The target is a HicA family toxin from a type II toxin-antitoxin system of Actinomycetes, and the sequence used may be just one domain of it. The binder, a nanobody, is modelled against a site made up of a helix, neighbouring strands and nearby loops.

Target sequence: MPVPSQPAHLSKHQRSTLRQIFQHPAGHNIGWRAVLSLLAAVGSAEERHDGKVAVTIGAQTEYFEPPRHKDITTQAVVNLRRMLTQTGYRADAAKPPAGSAP

Starting nanobody: QVQLVETGGGLVQTGGSLRLSCKASGRTFFMHTMGWFRQAPGKERDFVAKIKPFDDSTTYADSVKGRFTISRDNASNMVYLLMNNLKPEDTAVYYCAASRNINLARIPASAYNYWGQGTQVTVSS

Predicted complex (target, then binder):
Amino acid sequence: MPVPSQPAHLSKHQRSTLRQIFQHPAGHNIGWRAVLSLLAAVGSAEERHDGKVAVTIGAQTEYFEPPRHKDITTQAVVNLRRMLTQTGYRADAAKPPAGSAP
Amino acid sequence: QVQLVETGGGLVQTGGSLRLSCKASGRTFFMHTMGWFRQAPGKERDFVAKIKPFDDSTTYADSVKGRFTISRDNASNMVYLLMNNLKPEDTAVYYCAASRNINLARIPASAYNYWGQGTQVTVSS
């Protein structure tokens, strides 16, 4: 079984958030601020003037409503997991392989 | 809507120190890249320093490296600029600025969405 390598510069807290996103069934009590902290390392986020947040991971951009309470919804977790998976992230994964090219 | 209010400007002699403060409004301060800019009379607004959210990584203009320190406090929604060893060429109106982008790579003024009204810093000889 391959051993996943850590993405560069992820903190312990960011790695924990990544693991929570990949749990089955979907984790509860995943904080919005923790997700944004993870995105600062693995993607980007931009607050829109209408209050939504544009989240980009790899080539994918999705729009999220900040939660009324501090935790994200199950649907948001599912969406984030899909975006991360499509970019090659896993629960404790390294960045997507660069392929055969340098 | 984010509002930014700078305080702490004033008159100081060459070699002196000042600390500028910027109070930010809004629930989303914690995710903003924050910056300081300055504008001398008749000149364009110049970048001074920025600090990213979460990891607090900082970038400084070459003219202020080693003399100025940017910091932030998310609990109080404050950004600070500690200015040491001040010189007459540091005289300017200093502006606090915020970007909606959490992973801002560029430093030009056009990358910042919100601006304060500014605070005057005057360095006398």

All structures and outcomes here come from computation and interface scoring, not from experiment. Residues are numbered sequentially along each chain, without an antibody scheme.

At the start, the binder's Phe30 and Met31 (CDR1) and Phe54 (CDR2) lie against the target helix around Leu36. In CDR3, Arg100 and Ile102 pair backbone to backbone with target strand residues Glu47 and Ala45. Each variant is built on and compared with the baseline, the best design so far.

The first variant changes His32 to Leu in CDR1 and Ile102 to Phe in CDR3, and is inferior by the score. In the baseline, His32 hydrogen bonds to target Glu47 and Ile102 rests on target Ala40 and Ala45. Leucine cannot make that bond and a ring may be too bulky, but the variant has no reliable model to test either idea.

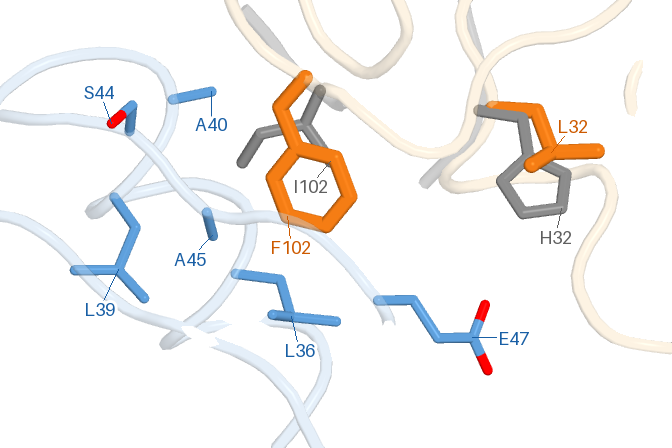
Ile102 to Phe and His32 to Leu near target Ala40, Ala45 and Glu47, with old side chains gray, new ones orange and target residues blue. Here and below, any dashes link polar atoms that lie close in one sampled model; the text goes by what most predictions agree on, which may be fewer bonds.

Asn101 to Val, in CDR3, is predicted to be harmless, scoring about the same. Asparagine only grazes target Ala45 and Glu46, whereas valine sits against Glu46. Contact with target Ala40 meanwhile passes from binder Ile102 to Asn103. The exchange brings no clear gain, so the baseline stays.

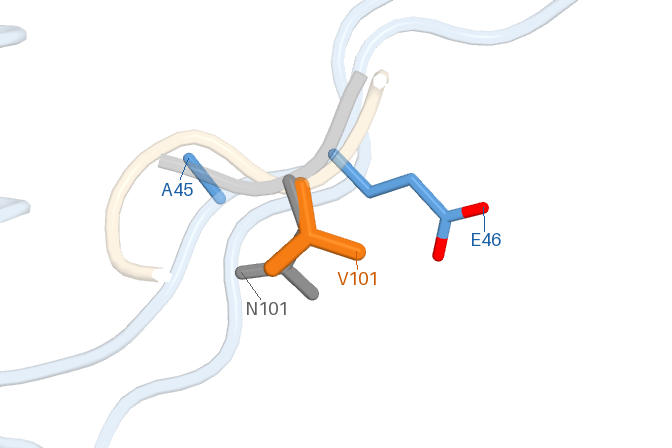
Asn101 to Val beside target Ala45 and Glu46.

Changing Phe54 to Tyr in CDR2 is predicted to be harmful. Phenylalanine covers Leu36, Ser37 and Ala40 of the target helix, and the tyrosine variant cannot be placed with confidence. An added hydroxyl may be costly to bury on this largely nonpolar patch.

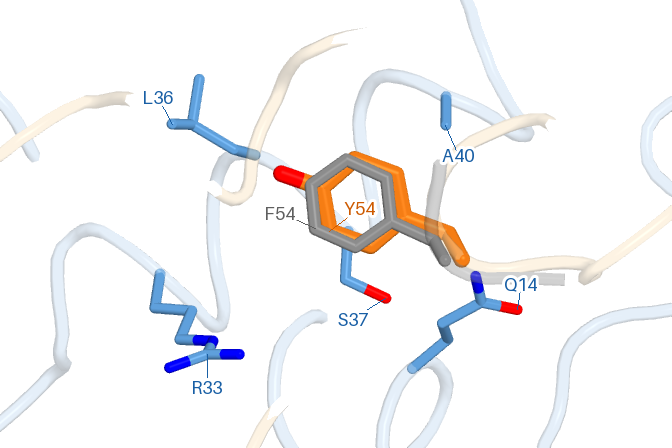
Phe54 to Tyr with target Arg33, Leu36, Ser37 and Ala40.

Phe54 to Asn together with Arg100 to Lys is inferior by the score. This removes the ring from the helix and shortens the residue lying along target Glu47. No dependable complex emerges, and either substitution could be responsible.

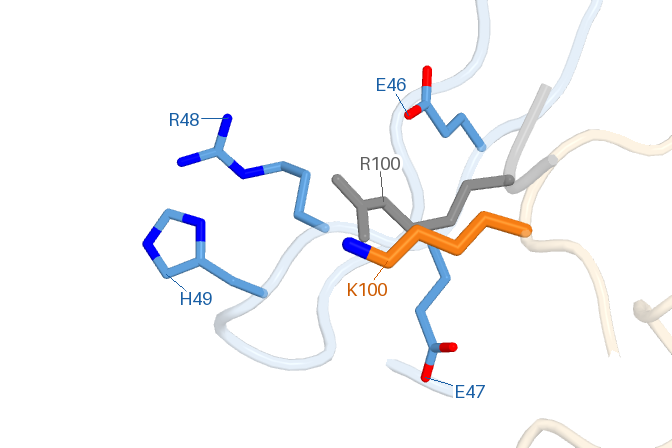
Arg100 to Lys near target Glu47 and His49.

Thr28 to Met in CDR1, combined with Ile102 to Met, is superior by the score. Position 28 gives up its hydrogen bond to target Glu47 but still leans on that residue. Met102 keeps the backbone pairing and both alanine contacts, and extends to target Leu36 and Leu39. Binder Met31 also gains contact with Glu47, and Asn103 bonds to the backbone of target Ala45. A long, unbranched side chain plausibly fills the space between helix and strand better, although the two effects cannot be separated. Both methionines enter the baseline.

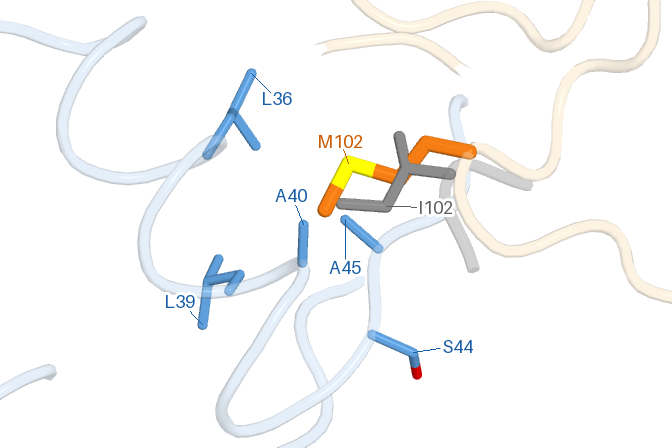
Ile102 to Met among target Leu36, Leu39, Ala40 and Ala45.

Met102 to Phe with Asn103 to Lys, both in CDR3, is predicted to be very harmful. Baseline Met102 bridges helix and strand, while Asn103 touches target Ser44 and bonds to the Ala45 backbone. A rigid ring may not fit where methionine does, but the modelled arrangement is too uncertain to tell.

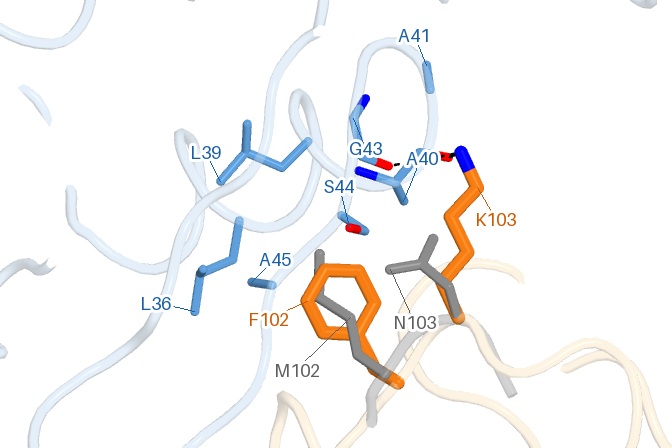
Met102 to Phe and Asn103 to Lys near target Leu36, Ala40, Ser44 and Ala45.

A variant with Met28 to Ile and Arg100 to Tyr is far inferior by the score. Both original residues touch target Glu47, and arginine's positive charge suits that acidic neighbourhood. Losing the charge may matter, though there is no trustworthy structure to confirm it.

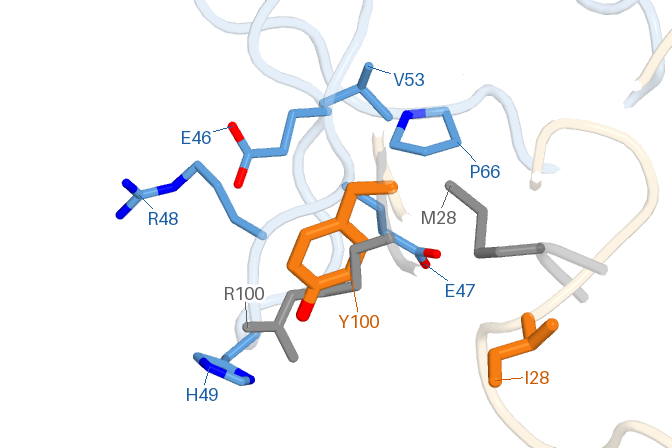
Arg100 to Tyr and Met28 to Ile around target Glu47, His49 and Pro66.

Pairing Asn101 to Ser with Asn103 to Leu is predicted to be harmful. Ser101 meets target Glu46, and Leu103 stays on Ser44 but lacks the hydrogen bond to the Ala45 backbone. Binder His32 and Met102 add contact with target Glu47 and Ser44, respectively. The lost polar interaction may outweigh this extra packing.

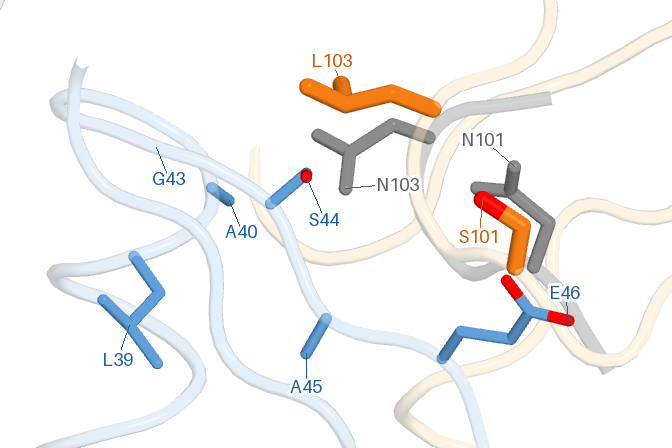
Asn103 to Leu and Asn101 to Ser along target Ser44, Ala45 and Glu46.

Asn101 to Arg plus Met102 to Ile gives an inferior score. Arg101 lies against target Glu46, but Ile102 falls short of Leu36, and binder Asn103 loses its bond to Ala45. Placing a positive charge beside a glutamate apparently does not make up for these losses.

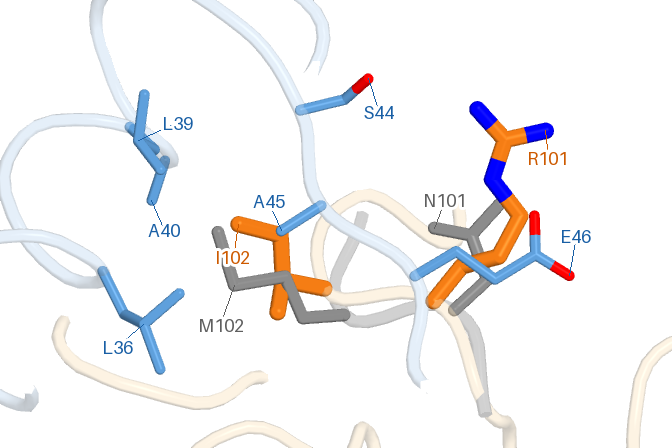
Met102 to Ile and Asn101 to Arg with target Leu36, Leu39, Ala45 and Glu46.

Combining Phe54 to Trp with Asn103 to Ser is predicted to be very harmful. In the baseline, Phe54 rests on target Leu36 and Ser37, and Asn103 reaches the target's Ala45 backbone. Tryptophan could be too large or serine too short, but without a credible model the cause stays open.

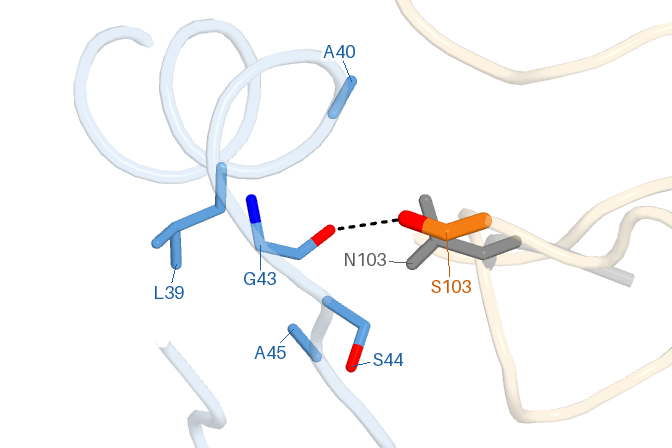
Asn103 to Ser near target Gly43, Ser44 and Ala45.

With Met31 to Leu and Met102 to Ile, the variant is far inferior by the score. Baseline Met31 spans target Leu36, Ala45, Glu46, Glu47 and Val53, and leucine lets go of Ala45 and Glu46. Ile102 touches target Ser44 but misses both helix leucines, and the Asn103 bond to Ala45 disappears. Although binder Met28 gains target Val53, the branched side chains seem to lack the reach needed to connect helix and strand fully.

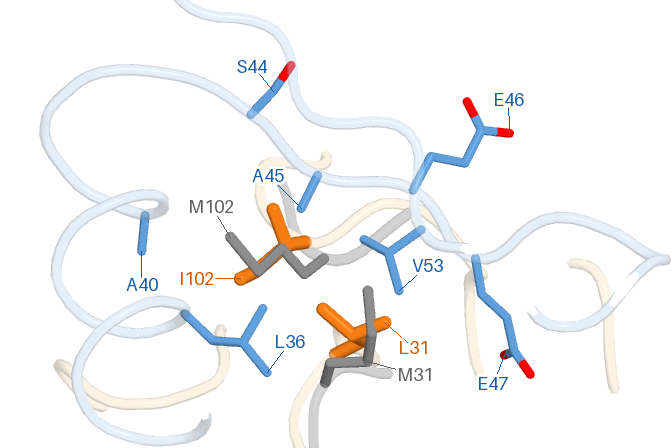
Met102 to Ile and Met31 to Leu with target Leu36, Ala40, Ala45, Glu47 and Val53.

Phe30 to Leu in CDR1, together with Asn113 to Asp in CDR3, is predicted to be helpful. Leu30 keeps contact with target Arg33 but leaves Leu36, and neither residue at 113 touches the target consistently. Elsewhere, binder Tyr114 gains a hydrogen bond to target Glu47 and Met102 meets target Ser44, while Asn103 loses its bond to Ala45. The substituted residues' own contacts do not explain the gain, which may reflect a small shift in the loops. Both substitutions are carried forward.

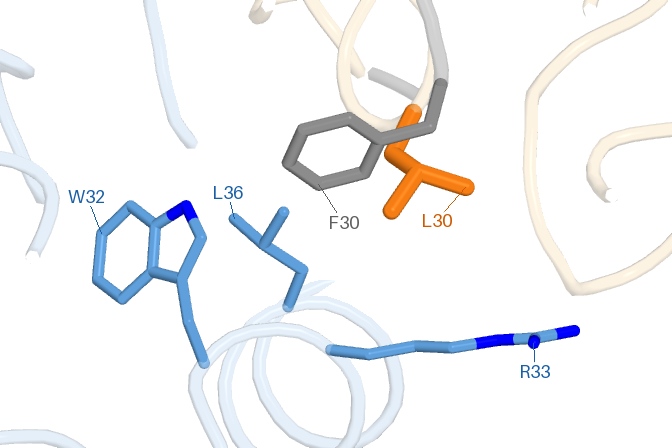
Phe30 to Leu beside target Trp32, Arg33 and Leu36.

Met28 to Phe with Phe54 to Val is inferior by the score. Phe28 adds target Gly51 and Val53 to methionine's contacts with Glu47 and Pro66. Val54 stays on the helix but misses target Arg33, which Phe54 now reaches. Binder Met102 also loses target Leu39 and Ser44, while Asn103 bonds to the Gly43 backbone. Thinner coverage of the helix may cost more than the new contacts return.

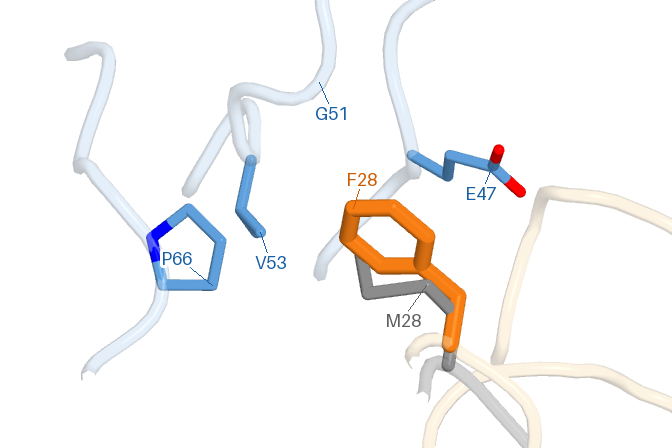
Met28 to Phe among target Glu47, Gly51, Val53 and Pro66.

Two CDR1 substitutions, Arg27 to His and Met31 to Gln, are together predicted to be very harmful. Baseline Arg27 hydrogen bonds to the backbone of target Pro67, and Met31 lies between target Leu36 and Val53. Histidine may not reach as far, and a polar amide may suit those nonpolar neighbours poorly, though the variant's placement is too doubtful to say.

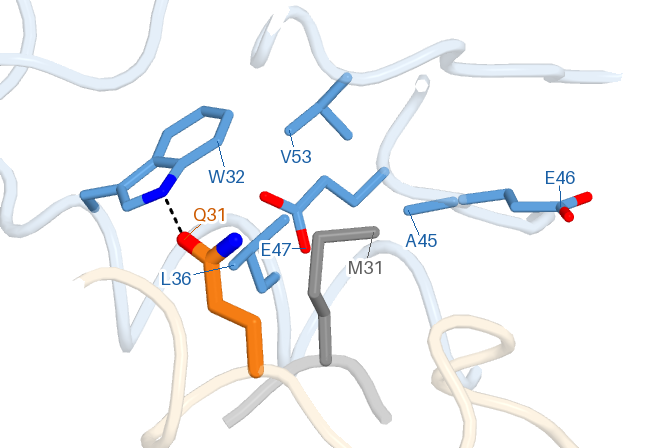
Met31 to Gln near target Leu36, Ala45, Glu47 and Val53.

Asn103 to Lys on its own is superior by the score. In this baseline, asparagine only rests on target Ser44. Lysine keeps that contact, adds target Ala40, and hydrogen bonds to the backbones of Ala40 and Gly43, while binder Met28 picks up target Val53. The charged amine probably suits the carbonyls exposed at the end of the helix. The result also suggests that Phe102 is the liability in the earlier variant containing this lysine. Lys103 joins the baseline.

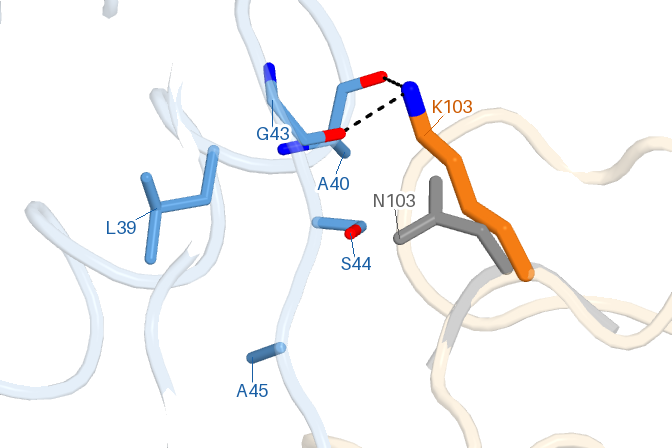
Asn103 to Lys with target Ala40, Gly43 and Ser44.

Met102 to Ile plus Lys103 to Thr gives a far inferior score. These substitutions shorten both the side chain that reaches target Leu36 and Leu39 and the one that bonds to Ala40 and Gly43. Either loss could matter, but the complex is not modelled reliably enough to show it.

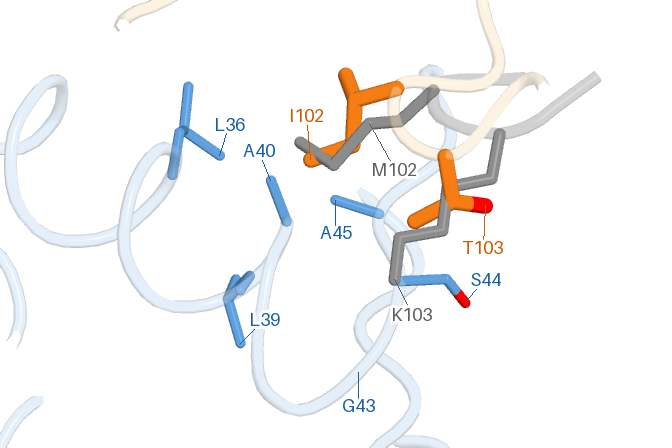
Lys103 to Thr and Met102 to Ile around target Leu36, Leu39, Ala40 and Gly43.

The best design carries Thr28 to Met, Phe30 to Leu, Ile102 to Met, Asn103 to Lys and Asn113 to Asp. It is far superior to the start by the score, and its interface is predicted with moderate confidence.

Final nanobody: QVQLVETGGGLVQTGGSLRLSCKASGRMFLMHTMGWFRQAPGKERDFVAKIKPFDDSTTYADSVKGRFTISRDNASNMVYLLMNNLKPEDTAVYYCAASRNMKLARIPASAYDYWGQGTQVTVSS

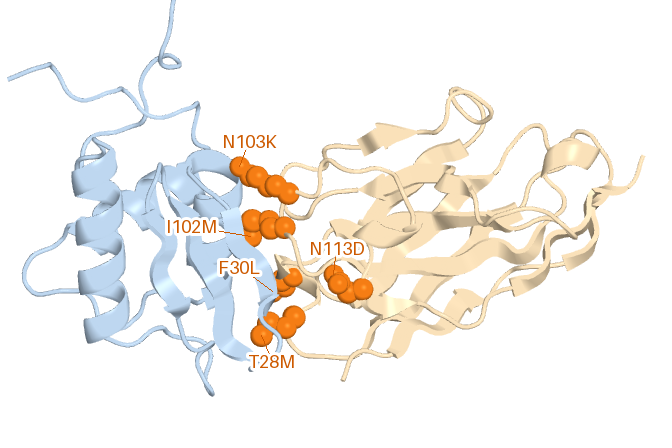
The final complex, with the target pale blue, the binder pale orange and side chains that differ from the start as orange spheres.

For this target, the predictions favor long, flexible, nonpolar side chains bridging helix and strand, as binder Met31 and Met102 do, with Phe54 covering the helix. They favor lysine at 103 for the backbone at the helix end, the only gain traced to a single substitution. The best design also keeps the backbone pairing at positions 100 and 102 and the Arg27 bond to target Pro67, and surrounds target Glu47 with Met28, His32, Arg100 and Tyr114. Met28, Leu30 and Asp113 are supported only as parts of paired changes.

The predictions argue against tyrosine at 54. Less certainly, since the evidence comes from pairs, they disfavor other replacements for Phe54 or Arg100, isoleucine or phenylalanine at 102, leucine or glutamine at 31, and short or nonpolar side chains at 103.